# Fitting a minibinder to a viral ubiquitin-like domain

The binder covers a patch of beta strands and neighbouring loops on a ubiquitin-like domain-containing protein from Megamimivirinae. This surface mixes aliphatic and aromatic side chains with charged ones, and the 94-residue minibinder lays two helices across it.

Target sequence: MERGVDVVIVTKAKQVDFYFDNKTRVHELKQKIMSLSWIYPHEQKLGVVSDNRPPFIISPYFSNITIEEAGIRRGDRIYVVRR

Starting binder: MRRLFRRVFRELIRFVLDFFTDDPDKPVDDVEIPPEQLEVYIGLFRASVRAYIARLKAAARAAGAPQSDFEALEALAERLIRAGRRQLRRNVRR

The two are predicted to dock like this:
Amino acid sequence: MERGVDVVIVTKAKQVDFYFDNKTRVHELKQKIMSLSWIYPHEQKLGVVSDNRPPFIISPYFSNITIEEAGIRRGDRIYVVRR
Amino acid sequence: MRRLFRRVFRELIRFVLDFFTDDPDKPVDDVEIPPEQLEVYIGLFRASVRAYIARLKAAARAAGAPQSDFEALEALAERLIRAGRRQLRRNVRR
């Protein structure tokens, strides 16, 4: 099992490939997204699209779970919108 | 194919629009999206369609389906994307 995953973070301005350790927590993911997008973590809504599973929204209530626990997998596209 | 189009479209457009509302009963036409986020929403819808169609293509390939089935799935994807773009543009708040 790889220690991390490459994902594509999609914002209104750009798409950025980024590598995250599997133990990265959702709140840490949101901190990186803030640095890329200028959207505060509590204003972020994250949608995940993968080729082999239905798309889903990352729960706003479980910021301390890992990205692996949230269901994020290699190659996923993470779409960011502001509330 | 019309039944499939409607079902898939409703499911994917609802998924995309739920980013702006916590009310699952709010009609699709009543959801408002900020104009500066329109392109992200269109991109999310397009990506969702492509993922769904890719799953159908994988199943068709495993079943040995003819090339015409893959062409029909591409046509379906294009129709879904066009319809989604139109719907999301209607949802833009002025």

All structures and binding outcomes here are computed, not measured. Each round makes replacements in the template, meaning the best design so far.

## Round 1: F15L and E36G

Assuming the F15L/E36G variant were built, would it beat the template at binding the target?

Probably not; it is predicted to fall short. Binder Phe15, in helix 1, rests against target Pro55, Phe56 and Ile57, while Glu36, in helix 2, only grazes target Lys12. The variant cannot be placed reliably. Leucine may cover too little surface, or glycine may loosen its helix.

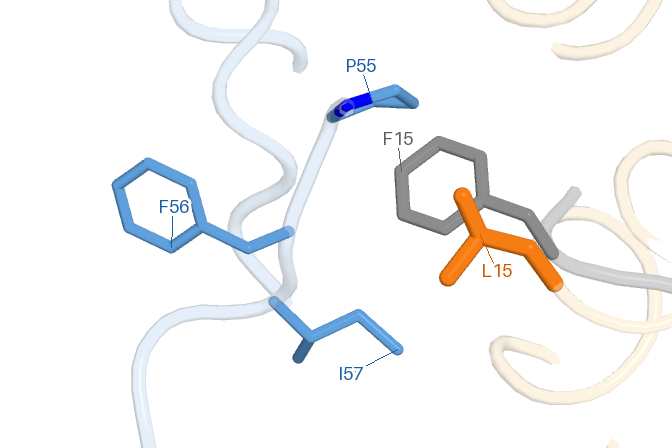
F15L, with the old side chain gray, the new one orange, and target Pro55, Phe56 and Ile57 blue. In every panel, a dashed line is a polar contact in that particular model; only those that persist from model to model count as bonds in the text.

## Round 2: F15Y and F19Q

Is the F15Y/F19Q variant a stronger or weaker binder than the template?

Weaker, by prediction. Binder Phe19, a turn beyond Phe15, lies against target Leu46, Gly47, Ile57 and Val81. Both replacements bring polar groups to a largely nonpolar patch, a plausible cost, though no dependable pose emerges to show it.

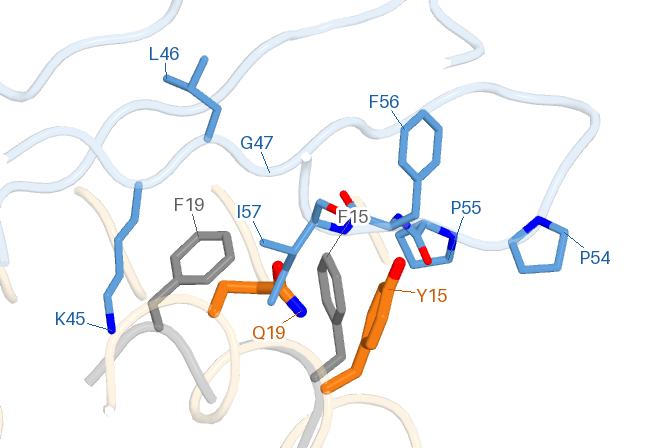
F15Y and F19Q laid onto the template's pose, near target Lys45 to Gly47 and Pro54 to Ile57.

## Round 3: F19Y and V40R

Were the binder to carry F19Y and V40R, how would it fare against the target?

Likely worse than the template. Binder Val40 touches target Lys12 and Val81, so arginine could face a like charge, while tyrosine adds a hydroxyl to the nonpolar site around binder position 19. With the variant's placement uncertain, either could be responsible.

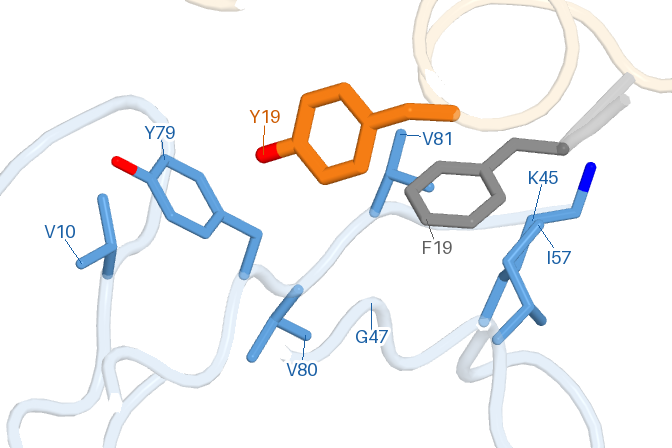
F19Y among target residues including Lys45, Ile57, Tyr79 and Val81.

## Round 4: L12M and S48N

Do L12M and S48N weaken or strengthen the binder's grip?

They are predicted to weaken it. Binder Leu12 and Ser48 both brush target Pro55, and the serine also skims target Val49. These light contacts do not explain the loss, and the variant has no trustworthy pose.

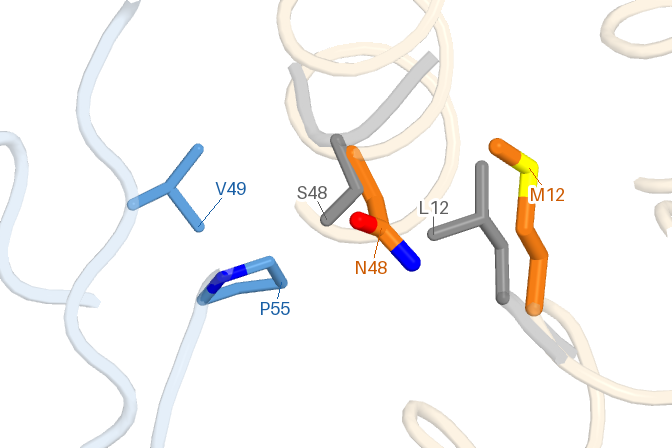
L12M and S48N beside target Val49 and Pro55.

## Round 5: F19M

Up, down or flat: how does F19M affect predicted binding?

Up, by a wide margin. Binder Met19 keeps the ring's contacts with target Leu46, Gly47, Ile57 and Val81, and leans on Lys45 where there was a backbone hydrogen bond. A slim, flexible side chain probably settles onto these strands better than a rigid ring. F19M joins the template.

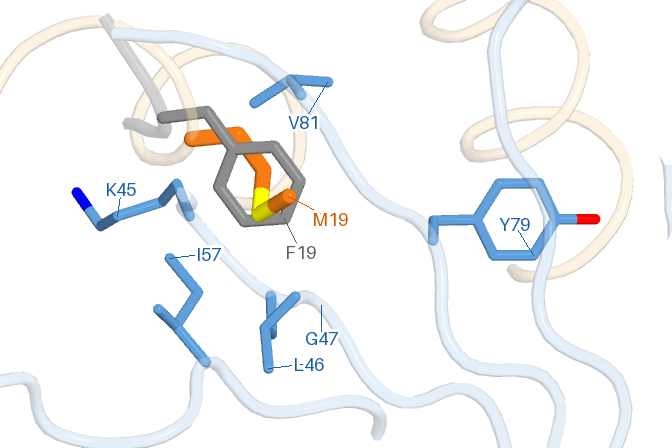
F19M with target Lys45, Leu46, Gly47, Ile57, Tyr79 and Val81.

## Round 6: M19F and Q37D

If the M19F/Q37D variant were built, would it outbind the template?

Probably not; it is expected to fall far short. Binder Phe19 regains its backbone hydrogen bond to target Lys45, but Asp37 gives up glutamine's contacts with target Val81 and Arg82, and binder Tyr41 leaves Val81. Round 5 suggests that removing methionine is costly enough to account for this, so aspartate's own effect is unclear.

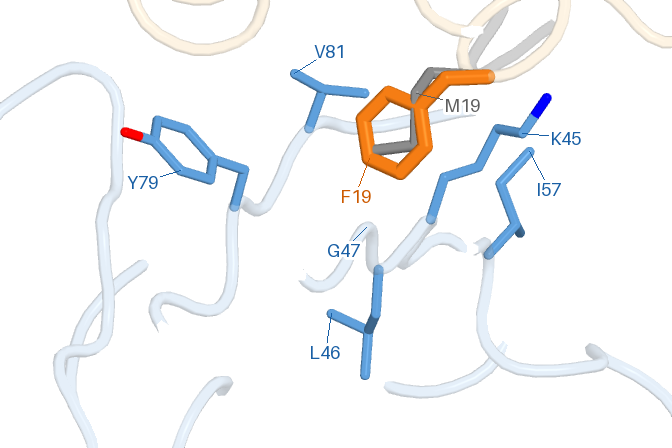
M19F with target Lys45 to Gly47, Ile57, Tyr79 and Val81.

## Round 7: V40Y

Is the V40Y variant a stronger or weaker binder than the template?

Much stronger, as modelled. Valine reaches only target Lys12 and Val81. Tyrosine also covers Val10, Thr11, Tyr79 and Val80, and hydrogen-bonds to the backbones of Val10 and Val80. A broad ring with a satisfied hydroxyl seems well suited to this spot.

Elsewhere, binder Phe15 gains target Gly47 and Val49, and binder Thr21 forms a backbone hydrogen bond with target Lys45, although binder Gln37 releases target Val81 and Arg82. V40Y is carried forward.

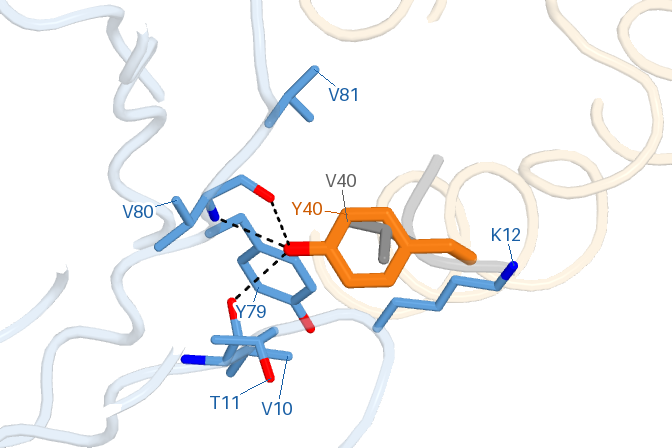
V40Y against target Val10 to Lys12 and Tyr79 to Val81.

## Round 8: F15L

Were the binder to carry F15L alone, how would it fare?

Likely far worse than the template. Binder Phe15 now spans target Gly47, Val49, Pro55, Phe56 and Ile57, whereas the leucine variant finds no reliable placement. Leucine is also hydrophobic, so the ring's size and flatness probably matter.

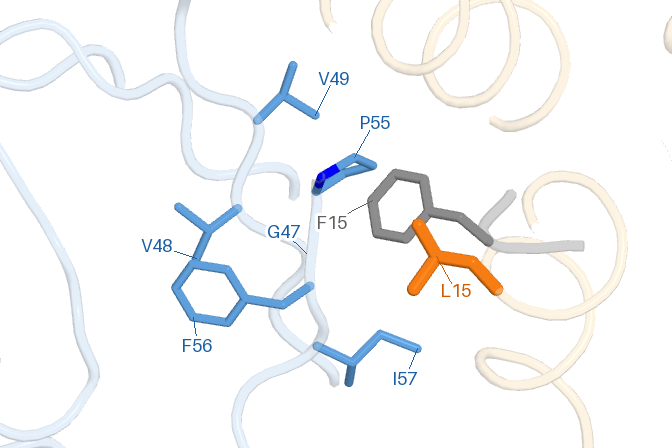
F15L beside target Gly47 to Val49 and Pro55 to Ile57.

## Round 9: Q37D and D69V

Would Q37D with D69V loosen or tighten the binder's hold?

Tighten it, according to the prediction. Binder Gln37 by now only skims target Lys12, and Asp37 turns that into a salt bridge, though binder Met19 slips off target Lys45. Position 69, in helix 3, has no lasting target contact either way. The charge pair is the likelier cause, but it is not isolated. Both replacements enter the template.

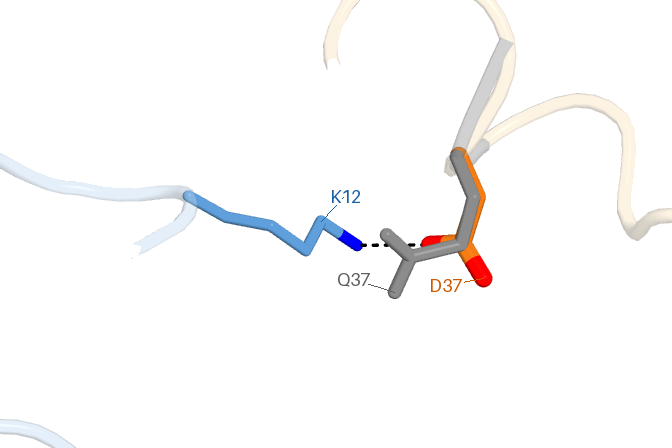
Q37D next to target Lys12.

## Round 10: F20Y

Does F20Y send predicted binding up, send it down or leave it flat?

Flat. Neither ring at binder position 20 engages the target steadily, so the added hydroxyl presumably has little to influence. The template keeps Phe20.

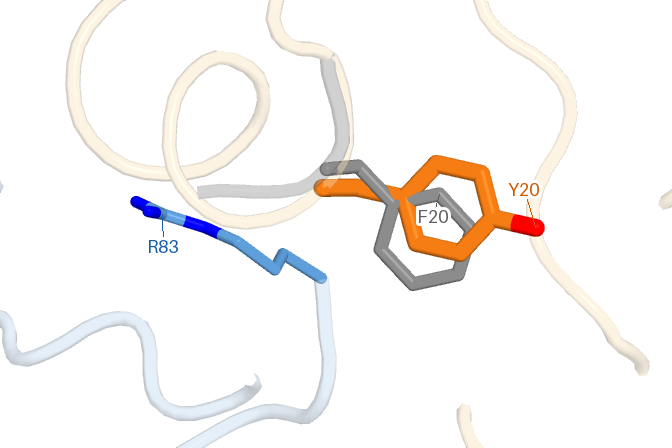
F20Y shown with target Arg83.

## Round 11: F15I and M19T

Assuming the F15I/M19T variant were made, would it beat the template?

Probably not; its computed binding is far weaker. Binder Phe15 and Met19 together cover the nonpolar patch around target Gly47 and Ile57. Shorter, beta-branched side chains may fail to fill that space, and threonine suits helices poorly, but the variant's pose is too uncertain to tell.

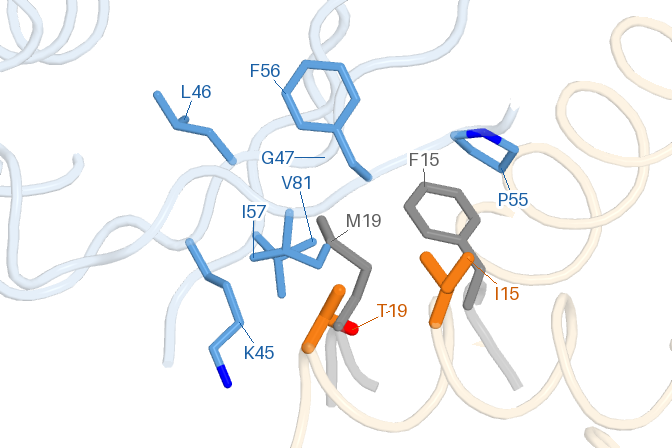
F15I and M19T near target Lys45 to Gly47, Pro55 to Ile57, and Val81.

## Round 12: G43L and A51E

Is the G43L/A51E variant stronger or weaker than the template?

It is predicted to be weaker. Binder Leu43 loses glycine's faint contact with target Tyr79, and binder Tyr40 stops resting on target Val10. Binder Glu51 presses on target Val49, Ser50 and Asp51, which alanine only brushes. Repulsion from Asp51 may outweigh that extra contact, though leucine could share the blame.

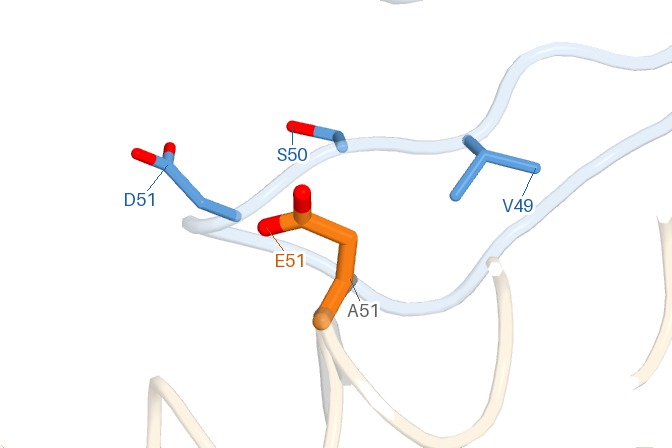
A51E facing target Val49, Ser50 and Asp51.

## Round 13: F15I and D18W

Were the binder given F15I and D18W, how would it compare with the template?

Likely much worse. Binder Ile15 retains only target Pro55 from the ring's broad footprint. Binder Trp18 reaches target Ile57, and the backbone hydrogen bond to target Lys45 passes from position 18 to Met19. That methionine loses target Leu46, while binder Arg55 loses its contact with target Asp51 and its hydrogen bond to Arg53. Given round 8, the missing phenylalanine is the main suspect.

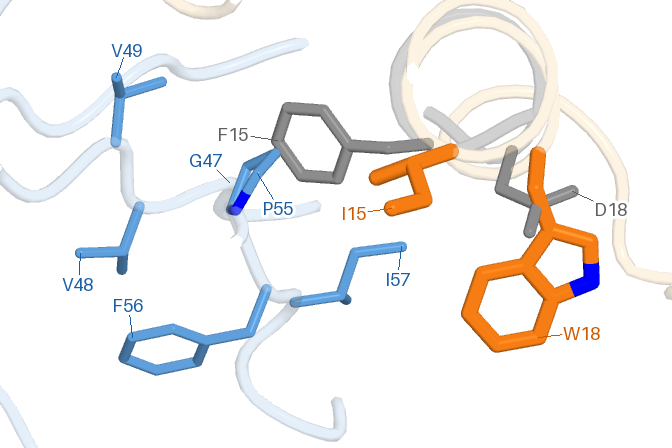
F15I and D18W with target Gly47 to Val49 and Pro55 to Ile57.

## Round 14: E11N and D22P

Do E11N and D22P strengthen or weaken the grip on the target?

They weaken the modelled grip. Asp22, in a binder loop, forms a salt bridge with target Lys45, which proline hardly reaches. Binder Asn11 drops glutamate's glancing contact with target Pro54, and binder Tyr40 no longer rests on target Val10. The lost charge pair is a plausible cause, as is a stiffened loop.

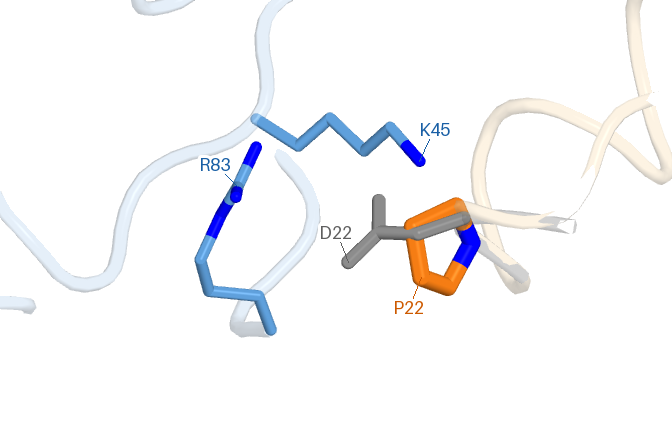
D22P with target Lys45 and Arg83.

## Round 15: A47E

Up, down or flat: what does A47E do to computed binding?

Flat. Binder Glu47 keeps alanine's contact with target Tyr79 and adds a salt bridge to Arg77. The cost of stripping water from the two charges may cancel their attraction. The template keeps Ala47.

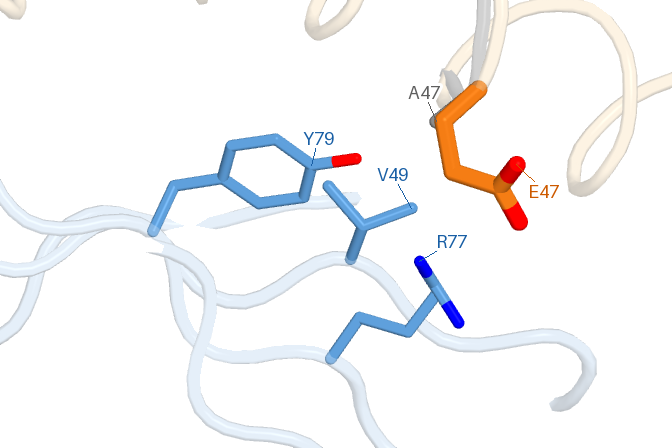
A47E near target Val49, Arg77 and Tyr79.

## Round 16: F20V and A54R

If the F20V/A54R variant were built, would it bind better than the template?

Most likely, yes, by prediction. Binder Ala54 scarcely reaches target Asp51, whereas the longer Arg54 lies against it and forms a salt bridge. Binder Met19 regains target Lys45, and binder Asp37 nestles against target Lys12. Position 20 still makes no steady contact, which points to arginine, although valine could act indirectly. Both replacements are kept.

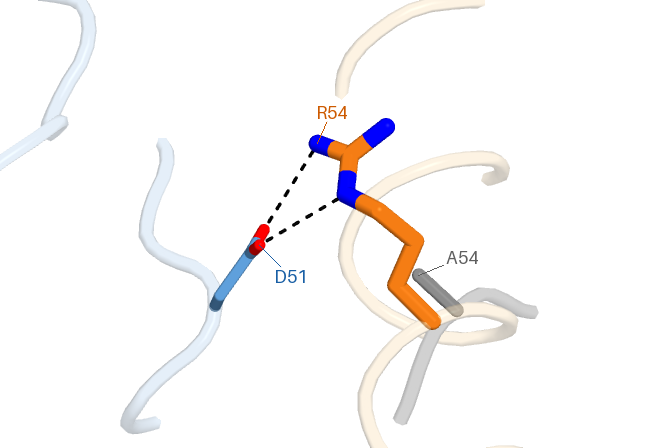
A54R beside target Asp51.

## Round 17: L44N and A47M

Is the L44N/A47M variant a stronger or weaker binder than the template?

Neither; it is predicted to be about on par. Binder Asn44 touches target Tyr79 as leucine does, while methionine shifts position 47 from target Tyr79 to Arg77. This stretch of helix 2 appears tolerant, and the template stands.

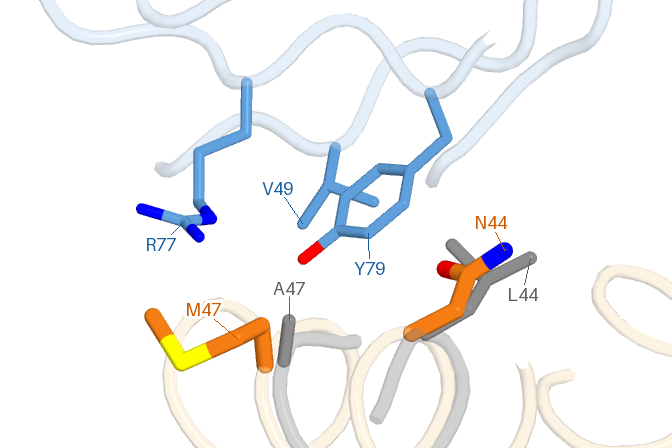
L44N and A47M with target Val49, Arg77 and Tyr79.

## What this target wants from a binder

The best design comes from round 16 and carries F19M, F20V, Q37D, V40Y, A54R and D69V. Its predicted binding is far better than that of the starting binder, and its interface is modelled with confidence.

Final binder: MRRLFRRVFRELIRFVLDMVTDDPDKPVDDVEIPPEDLEYYIGLFRASVRAYIRRLKAAARAAGAPQSVFEALEALAERLIRAGRRQLRRNVRR

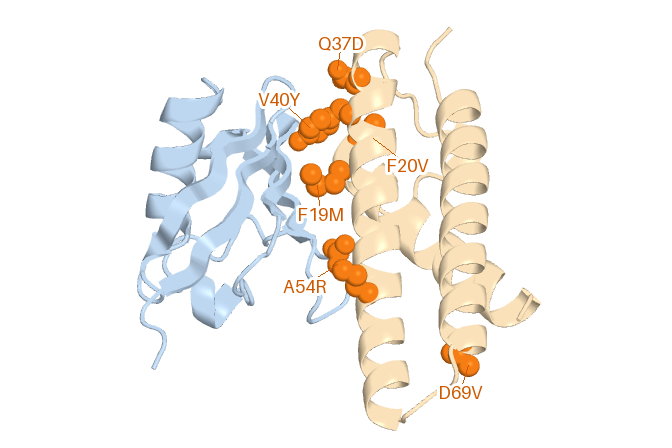
The final complex, with the target pale blue, the binder pale orange, and side chains that differ from the start as orange spheres.

The predictions favor three binder anchors, each supported by a single replacement. Phe15 spreads an aromatic ring over target Gly47, Val49 and Pro55 to Ile57. Met19 fits a flexible, nonpolar chain against the strands beside it. Tyr40 combines broad contact with hydrogen bonds to the target backbone at Val10 and Val80.

Around these anchors, the predictions favor complementary charges: binder Asp22 with target Lys45, binder Asp37 with target Lys12, and binder Arg54 with target Asp51. This evidence comes from paired replacements and is less certain, and the salt bridge to target Arg77 brings no clear gain. Binder positions 20, 44 and 47 appear to accept varied side chains.

The predictions argue against leucine or isoleucine at binder position 15 and a ring at 19. More tentatively, they also disfavor polar residues at 19, arginine at 40, and an acid facing target Asp51.